Designing a small binder for a bacterial VOC domain protein

How can a small protein grip a surface that offers it so little to hold? The site on this bacterial VOC domain-containing protein consists mainly of an alanine-rich helix and the loop that follows it. Short nonpolar side chains lie among backbone polar groups and a few charges, and a binder must accommodate them all.

Target sequence: MTSSRLALFALLVADHDDAIDFFTRALRFRLVEDTDQGGGKRWVVVAPPGGQGGALLLARAVTERQRAQVGEQFGGRVGLFLETDDFAAQHAHMLAHGVRFAEAPRHEAYGTVAVFEDLCGNRWDLIQRRLAGLRHAGGIAARCRHSCGVWRPARSGYWGHPSPPSRPPCADPTPAR

Starting binder, 63 residues: MRWRRRYRRRFSREQLDYIREVLAQAGPGAAELYEDLVKYADLSPEDIAELRRIMRELYGYSQ

Predicted complex (target, then binder):
């Protein structure tokens, strides 16, 4: 029997290195591939730990149309679902790395779930299925219009310094805290 | 890889402000969330002390 699966999902990002840093450090994804294809093009693939399911192709937005879609690929709906076998550990790790959650974790009949935003603003479910339970993911995103947190770290101040800007802007936007 | 996981990470002020917001919004669930952060997030002793201070300020959480 021939089998097929969804192998890669393209996610538009503003910058490859920022996205790699977010997915690998904040979400514990693996960097599967990062190949220079010349001409400023890179083939960048990240995937959740454990080797289950498909992977993300991190596609840098280069046209105006593509840049307008960064963070808007799913029309404001939850468009991606990260399933974990340990919600408490994954959630705490993500919070400690500044991942924005739209809600506190909810314990539903199908499992534990919370909506979060990636670095671009796309909405995801983080979900751990209940043992032997049915999956009913996706219905919660429509009920929450406010986020309980903010994804805001300066690239250099939160994730370390993979590529800090070398020239400050005319006005320094650094938060006074 | 340029960045390695740090064993003695320090929160920036921006991160602390965010974590305070999350803990404040958690209401009755904040103690469990605080415990999850301490248990799972590989925080430095200094960061744990800051979280404890935040919990005390928000909820009167004892040390």
């Amino acid at each position: 029997m021939t089998s097929s699966r969804l192998a890669l999902f393209a996610l538009l990002v503003a910058d490859h290195d920022d996205a790699i840093d977010f997915f690998t450090r904040a979400l514990r994804f693996r960097l599967v591939e990062d190949t220079d294809q010349g001409g400023g093009k890179r083939w960048v693939v990240v995937a959740p730990p454990g080797g289950q399911g498909g992977a993300l192709l991190l596609a840098r937005a280069v046209t105006e149309r593509q840049r307008a879609q960064v963070g808007e690929q799913f029309g404001g709906r939850v468009g991606l679902f990260l399933e974990t076998d340990d919600f408490a550990a994954q959630h705490a790790h993500m919070l400690a790395h500044g991942v924005r959650f739209a809600e506190a974790p909810r314990h539903e009949a199908y499992g534990t779930v919370a909506v979060f935003e990636d670095l671009c603003g796309n909405r995801w479910d983080l979900i751990q299925r209940r043992l032997a339970g049915l999956r009913h993911a996706g219905g919660i995103a429509a009920r929450c219009r406010h986020s309980c947190g903010v994804w805001r770290p300066a690239r250099s101040g939160y994730w370390g310094h993979p590529s800090p800007p070398s020239r400050p802007p005319c006005a320094d936007p650094t938060p006074a805290r | 890889m340029r960045w390695r996981r740090r064993y003695r990470r320090r929160f920036s002020r921006e991160q602390l402000d965010y974590i305070r917001e999350v803990l404040a919004q958690a209401g009755p669930g904040a103690a469990e969330l605080y415990e999850d952060l301490v248990k799972y997030a590989d925080l430095s002793p200094e960061d744990i002390a800051e979280l404890r201070r935040i919990m005390r300020e928000l909820y009167g959480y004892s040390q």

All structures and binding effects described here come from computer models, and none is an experimental measurement. Each design is made from the best design so far and compared with it.

Design 1. What happens on changing leucine 37 to phenylalanine, in the binder's second helix? Result: The design scores below the start, and the edit is dropped. Leu37 packs against target Ala92, whereas the Phe37 variant cannot be placed on the target with confidence. A rigid aromatic ring may fit this shallow surface less well than a branched aliphatic chain.

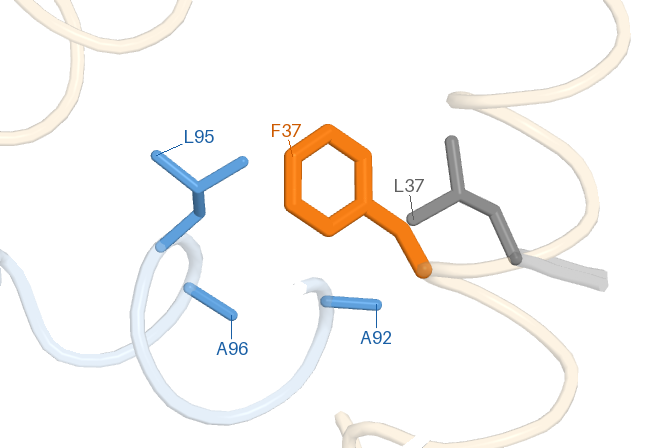
Leucine 37 to phenylalanine near target Ala92, Leu95 and Ala96, with the old side chain gray, the new one orange and target residues blue. Dashes in these pictures mark polar contacts in a single prediction; a bond that most other predictions lack is treated as absent in the text.

Design 2. What follows from pairing leucine 33 to phenylalanine, in the second helix, with alanine 41 to leucine, in the loop after it? Result: The pair is predicted to bind far worse and is discarded. Originally Leu33 rests on target Leu95, and Ala41 only grazes target Ala92 and Ala96. The variant has no reliable pose. Both edits add bulk, so crowding is plausible, but neither can be blamed individually.

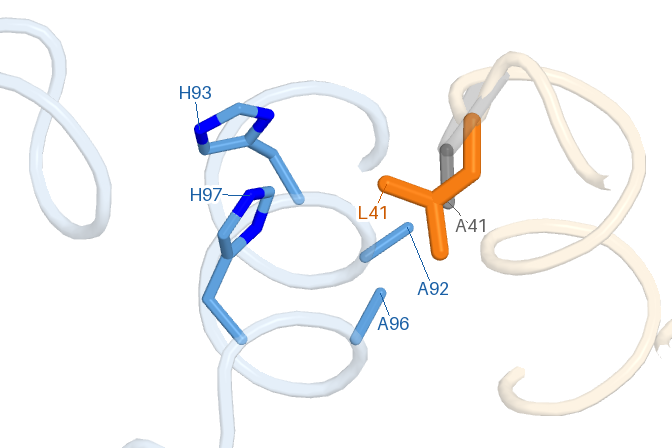
Alanine 41 to leucine, laid onto the earlier pose, beside target Ala92, His93, Ala96 and His97.

Design 3. How does the binder fare with aspartate 17 to glutamate, in the first helix, plus tyrosine 40 to arginine, in the second? Result: It scores far below the start, which remains the best. Asp17 has no lasting target contact, while Tyr40 covers target Ala88 and Ala89. The variant's placement is uncertain. Replacing a ring that suits those methyl groups with a flexible, charged chain is the likelier cause, though the edits are not tested separately.

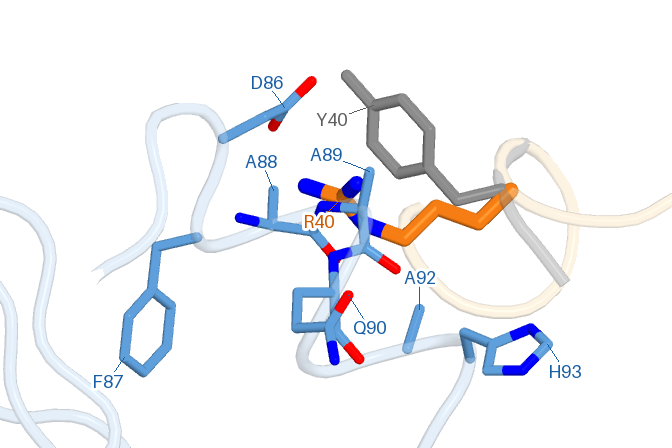
Tyrosine 40 to arginine, laid onto the earlier pose, with target residues including Asp86, Ala88, Ala89 and Ala92.

Design 4. What is the effect of tyrosine 18 to asparagine, in the first helix? Result: This design is predicted to bind far better and becomes the best design so far. Tyr18 packs against target Leu95, Val99 and Arg100 and hydrogen-bonds to the backbone of Val99 and Phe101. Asn18 retains just the Val99 hydrogen bond and the Arg100 packing. The binder shifts: its Val22 meets target Ala104, its Gln25 packs against Glu103 and bonds to the Ala104 backbone, and its Leu33 leaves Leu95. The small amide probably lets the helix settle along the target loop while still satisfying the backbone.

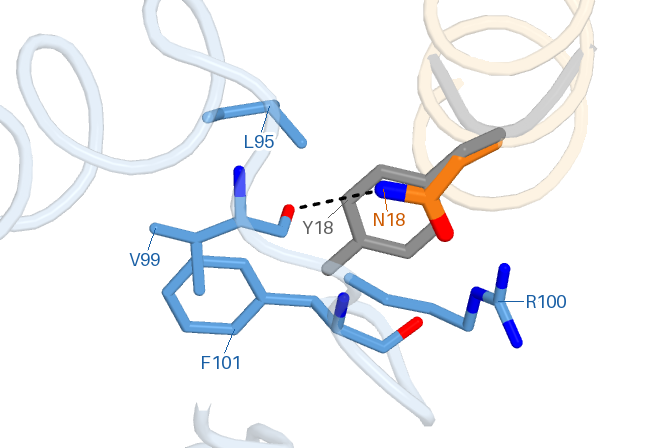
Tyrosine 18 to asparagine, with the old binder laid onto the new pose, beside target Leu95, Val99, Arg100 and Phe101.

Design 5. With Asn18 in place, what does alanine 26 to methionine do in the first helix? Result: It underperforms in silico, so Ala26 stays. Alanine only brushes target Ala104, whereas methionine reaches Pro105. Binder Trp3 gains target Asp21 and binder Leu33 gains Ala92 and Leu95, but binder Gln25 loses its packing against Glu103. The longer chain may disturb the fit along the loop, although the contacts give no clear explanation.

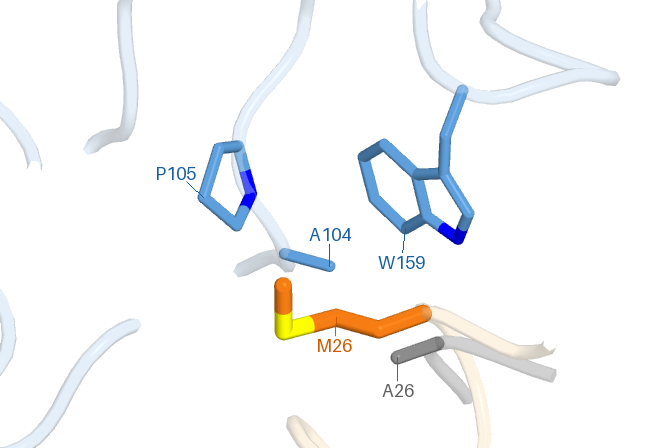
Alanine 26 to methionine beside target Ala104, Pro105 and Trp159.

Design 6. How does phenylalanine 11 to leucine, in the loop before the first helix, compare? Result: The design scores below the best design so far and is set aside. Both side chains pack against target Ala96. The ring may cover it more fully in this setting, but the contacts show no difference.

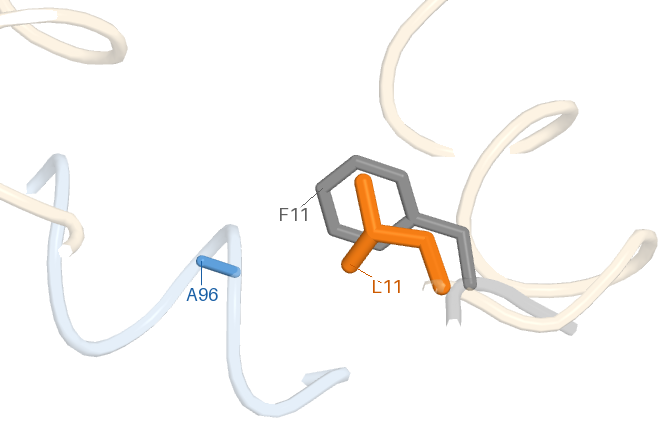
Phenylalanine 11 to leucine beside target Ala96.

Design 7. What comes of leucine 37 to asparagine, in the second helix? Result: Predicted binding is far worse, and Leu37 is retained. Leucine now touches both target Ala92 and Leu95, while asparagine leaves the model without a dependable pose. An amide would find little to hydrogen-bond with on those side chains. Together with design 1, this suggests that the position needs both nonpolar character and a suitable shape.

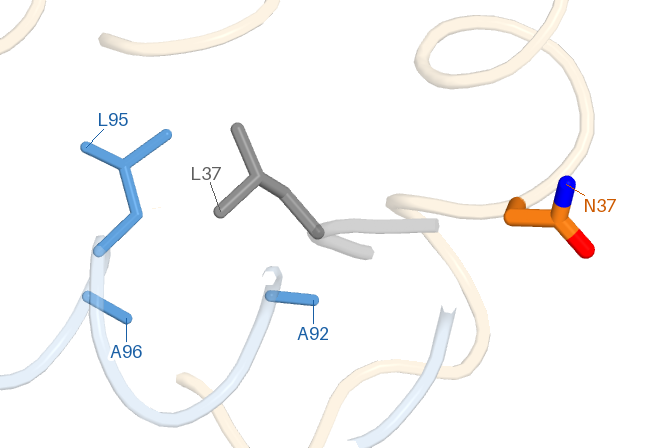
Leucine 37 to asparagine, laid onto the earlier pose, near target Ala92, Leu95 and Ala96.

Design 8. What happens when glutamate 21 to arginine reverses a charge on the first helix? Result: The design outperforms the best design so far in silico and replaces it. Glu21 makes no stable target contact. Arg21 hydrogen-bonds to the backbone of target Phe101, though it also approaches the positive Arg100. Binder Asp36 gains packing against target Ala88, while binder Gln15 loses its packing against Gly98, and Gln25 against Glu103 and Ala104. Arginine's reach to the backbone may outweigh the repulsion.

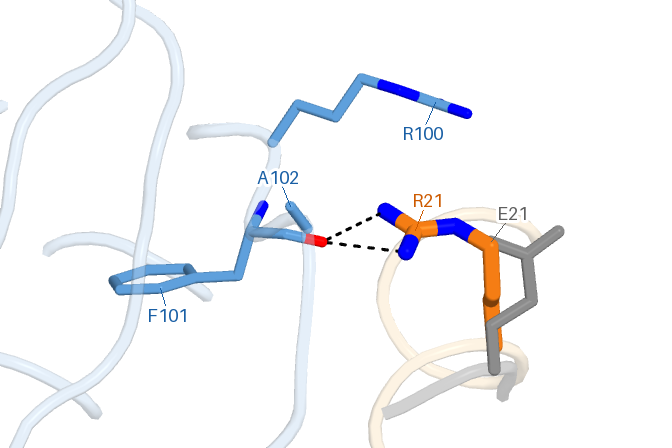
Glutamate 21 to arginine beside target Arg100, Phe101 and Ala102.

Design 9. With Arg21 carried forward, how does the loop edit phenylalanine 11 to leucine fare? Result: It is again predicted to bind worse, and Phe11 stays. Either residue lies against target Ala96, so the contacts leave the difference unexplained.

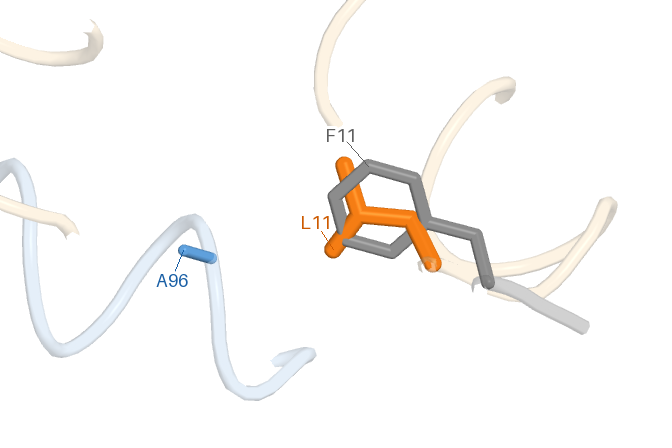
Phenylalanine 11 to leucine next to target Ala96.

Design 10. What does glutamine 15 to isoleucine do in the first helix? Result: The design scores about level with the best design so far and is not adopted. Gln15 skims target Ala96, His97 and Gly98, while Ile15 packs against Gly98. Glycine leaves its backbone exposed for a nonpolar side chain to rest on, but this contact brings no evident gain.

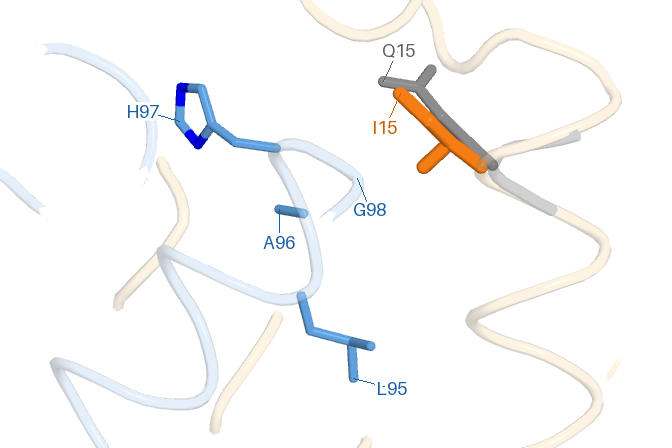
Glutamine 15 to isoleucine beside target Leu95, Ala96, His97 and Gly98.

Design 11. And if glutamine 15 to isoleucine is combined with leucine 33 to isoleucine, in the second helix? Result: The pair scores above the best design so far, and both edits are carried forward. Ile15 again settles against target Gly98. Leu33 by now touches target Pro105, and Ile33 adds His91 to that contact. Branching nearer the backbone may help it fit between the two rings. Since Ile15 alone is neutral, the gain points to Ile33, though it could require both.

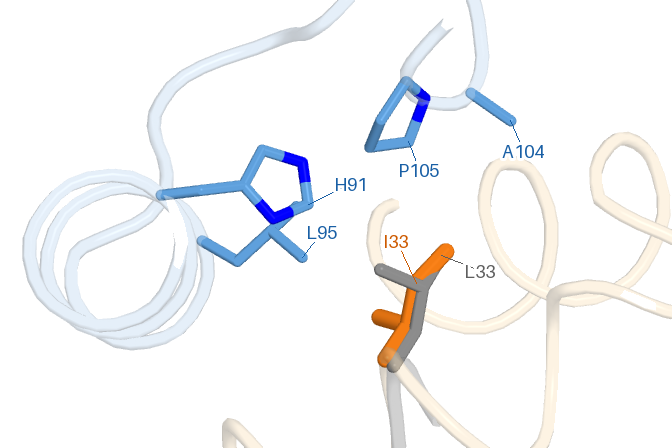
Leucine 33 to isoleucine beside target His91, Leu95, Ala104 and Pro105.

Design 12. How does phenylalanine 11 to leucine behave alongside the two new isoleucines? Result: Predicted binding is essentially unchanged, and Phe11 is kept. Leu11 still contacts target Ala96, but the binder shifts and its Ile15 also reaches Ala96. That neighbor may make up for the smaller side chain, which would explain why the edit is costly only in the earlier designs.

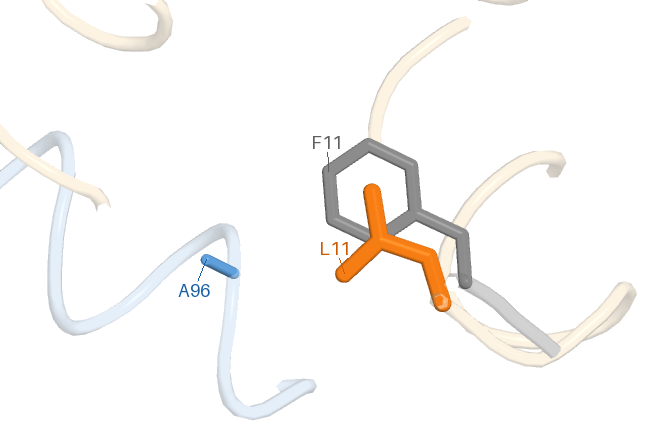
Phenylalanine 11 to leucine, with the old binder laid onto the new pose, beside target Ala96.

Design 13. What follows from leucine 43 to glutamate, in the loop after the second helix? Result: The design underperforms by a wide margin in silico and is dropped. Leu43 lightly touches target Ala96, whereas Glu43 holds no contact. The binder moves: its Ile15 trades Gly98 for Ala96 and His97, its Tyr40 trades Ala88 for Ala92, and its Ile19 loses Leu95. Ala96 lies near the end of the target helix, where exposed carbonyl oxygens could repel a carboxylate.

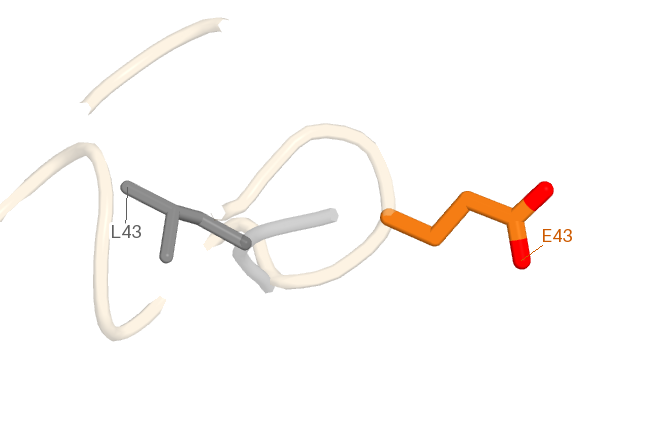
Leucine 43 to glutamate, with the old binder laid onto the new pose and no target residue close enough to draw.

Design 14. What is the effect of tryptophan 3 to lysine, in the binder's opening loop? Result: The two designs score about the same, so Trp3 remains. Tryptophan packs against target Arg25, while lysine finds no regular partner. The ring's contact apparently contributes little.

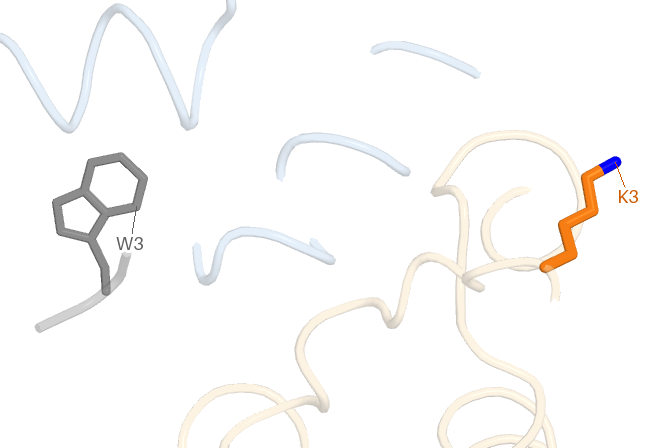
Tryptophan 3 to lysine, with the old binder laid onto the new pose and no target residue within drawing range.

Design 15. How does leucine 43 to arginine fare in the loop after the second helix? Result: It is predicted to bind about equally well and is not taken up. Arg43 replaces leucine's glancing contact with a hydrogen bond to the backbone of target Ala96. Compared with design 13, this suggests that the trouble there is negative charge, since losing leucine is tolerable.

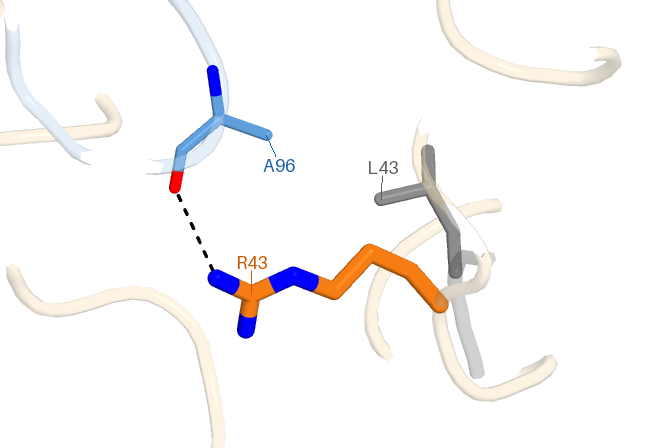
Leucine 43 to arginine beside target Ala96.

Design 16. What does arginine 2 to tyrosine do in the opening loop? Result: The design performs much like the best design so far in silico, and Arg2 stays. Neither residue engages the target consistently, so exchanging a charge for a ring probably has little to affect.

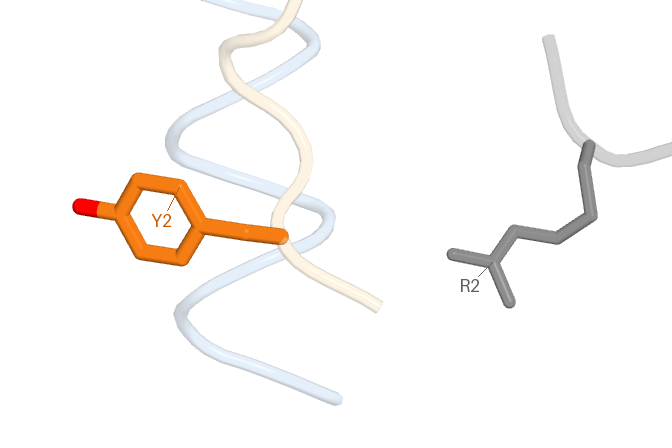
Arginine 2 to tyrosine, with the old binder laid onto the new pose and no target residue near enough to show.

Design 17. What about arginine 2 to lysine? Result: Predicted binding hardly moves, and the edit is left out. Lysine preserves the positive charge and, like arginine, forms no persistent target contact.

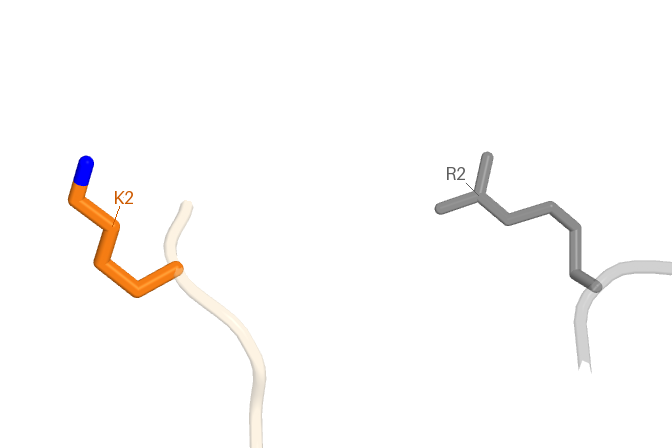
Arginine 2 to lysine, with the old binder laid onto the new pose and no target residue in range.

Design 18. What comes of tyrosine 7 to phenylalanine, in the same loop? Result: It scores on a par with the best design so far, which stands. Neither ring stays in touch with the target, so the lost hydroxyl appears to have no interface role.

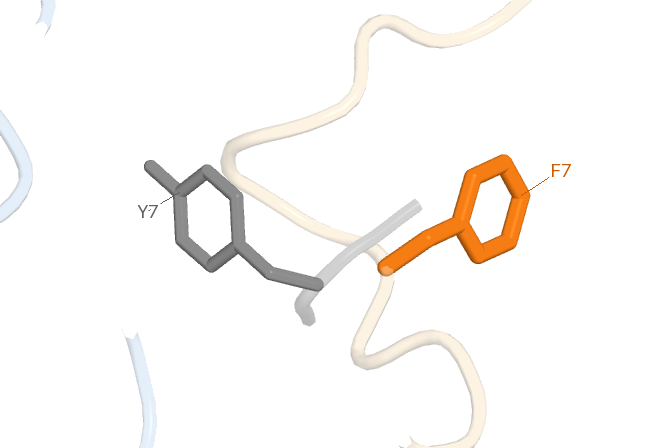
Tyrosine 7 to phenylalanine, with the old binder laid onto the new pose and no target residue close enough to appear.

The overall best is design 11, carrying Ile15, Asn18, Arg21 and Ile33. It is predicted to bind far better than the start, and its interface is modelled with confidence.

Final binder: MRWRRRYRRRFSREILDNIRRVLAQAGPGAAEIYEDLVKYADLSPEDIAELRRIMRELYGYSQ

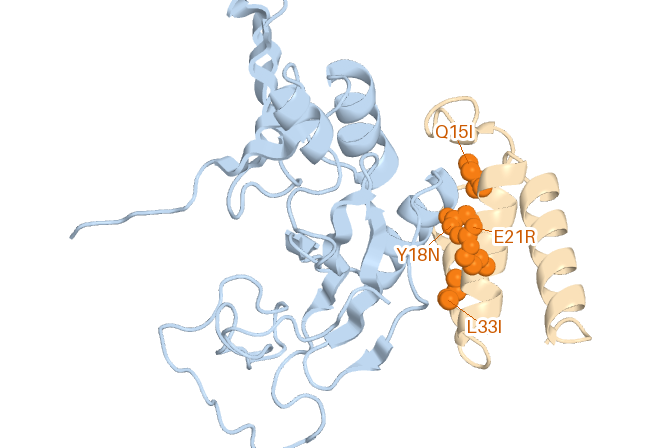
The whole final complex, with the target pale blue, the binder pale orange and the side chains that differ from the start as orange spheres.

What does this target want from a binder? The predictions favor nonpolar cover for the target helix: binder Leu37 on Ala92 and Leu95, Ile19 and Val22 on Leu95, Tyr40 on Ala88 and Ala89, and Phe11 on Ala96. Isoleucine suits binder position 33, against target His91 and Pro105, with Ile15 resting on Gly98. Along the target loop, they favor a small amide at binder position 18, bonded to the Val99 backbone, and arginine at 21. That arginine stays close to target Arg100, and its Phe101 bond is not evident in the final model, so the reason for its advantage remains uncertain.

The predictions argue against tyrosine at binder position 18, methionine at 26, phenylalanine or asparagine at 37, and glutamate at 43. They also disfavor added bulk at 33 and 41 together, and Arg40 paired with Glu17. Binder positions 2, 3 and 7 appear indifferent to the edits tried.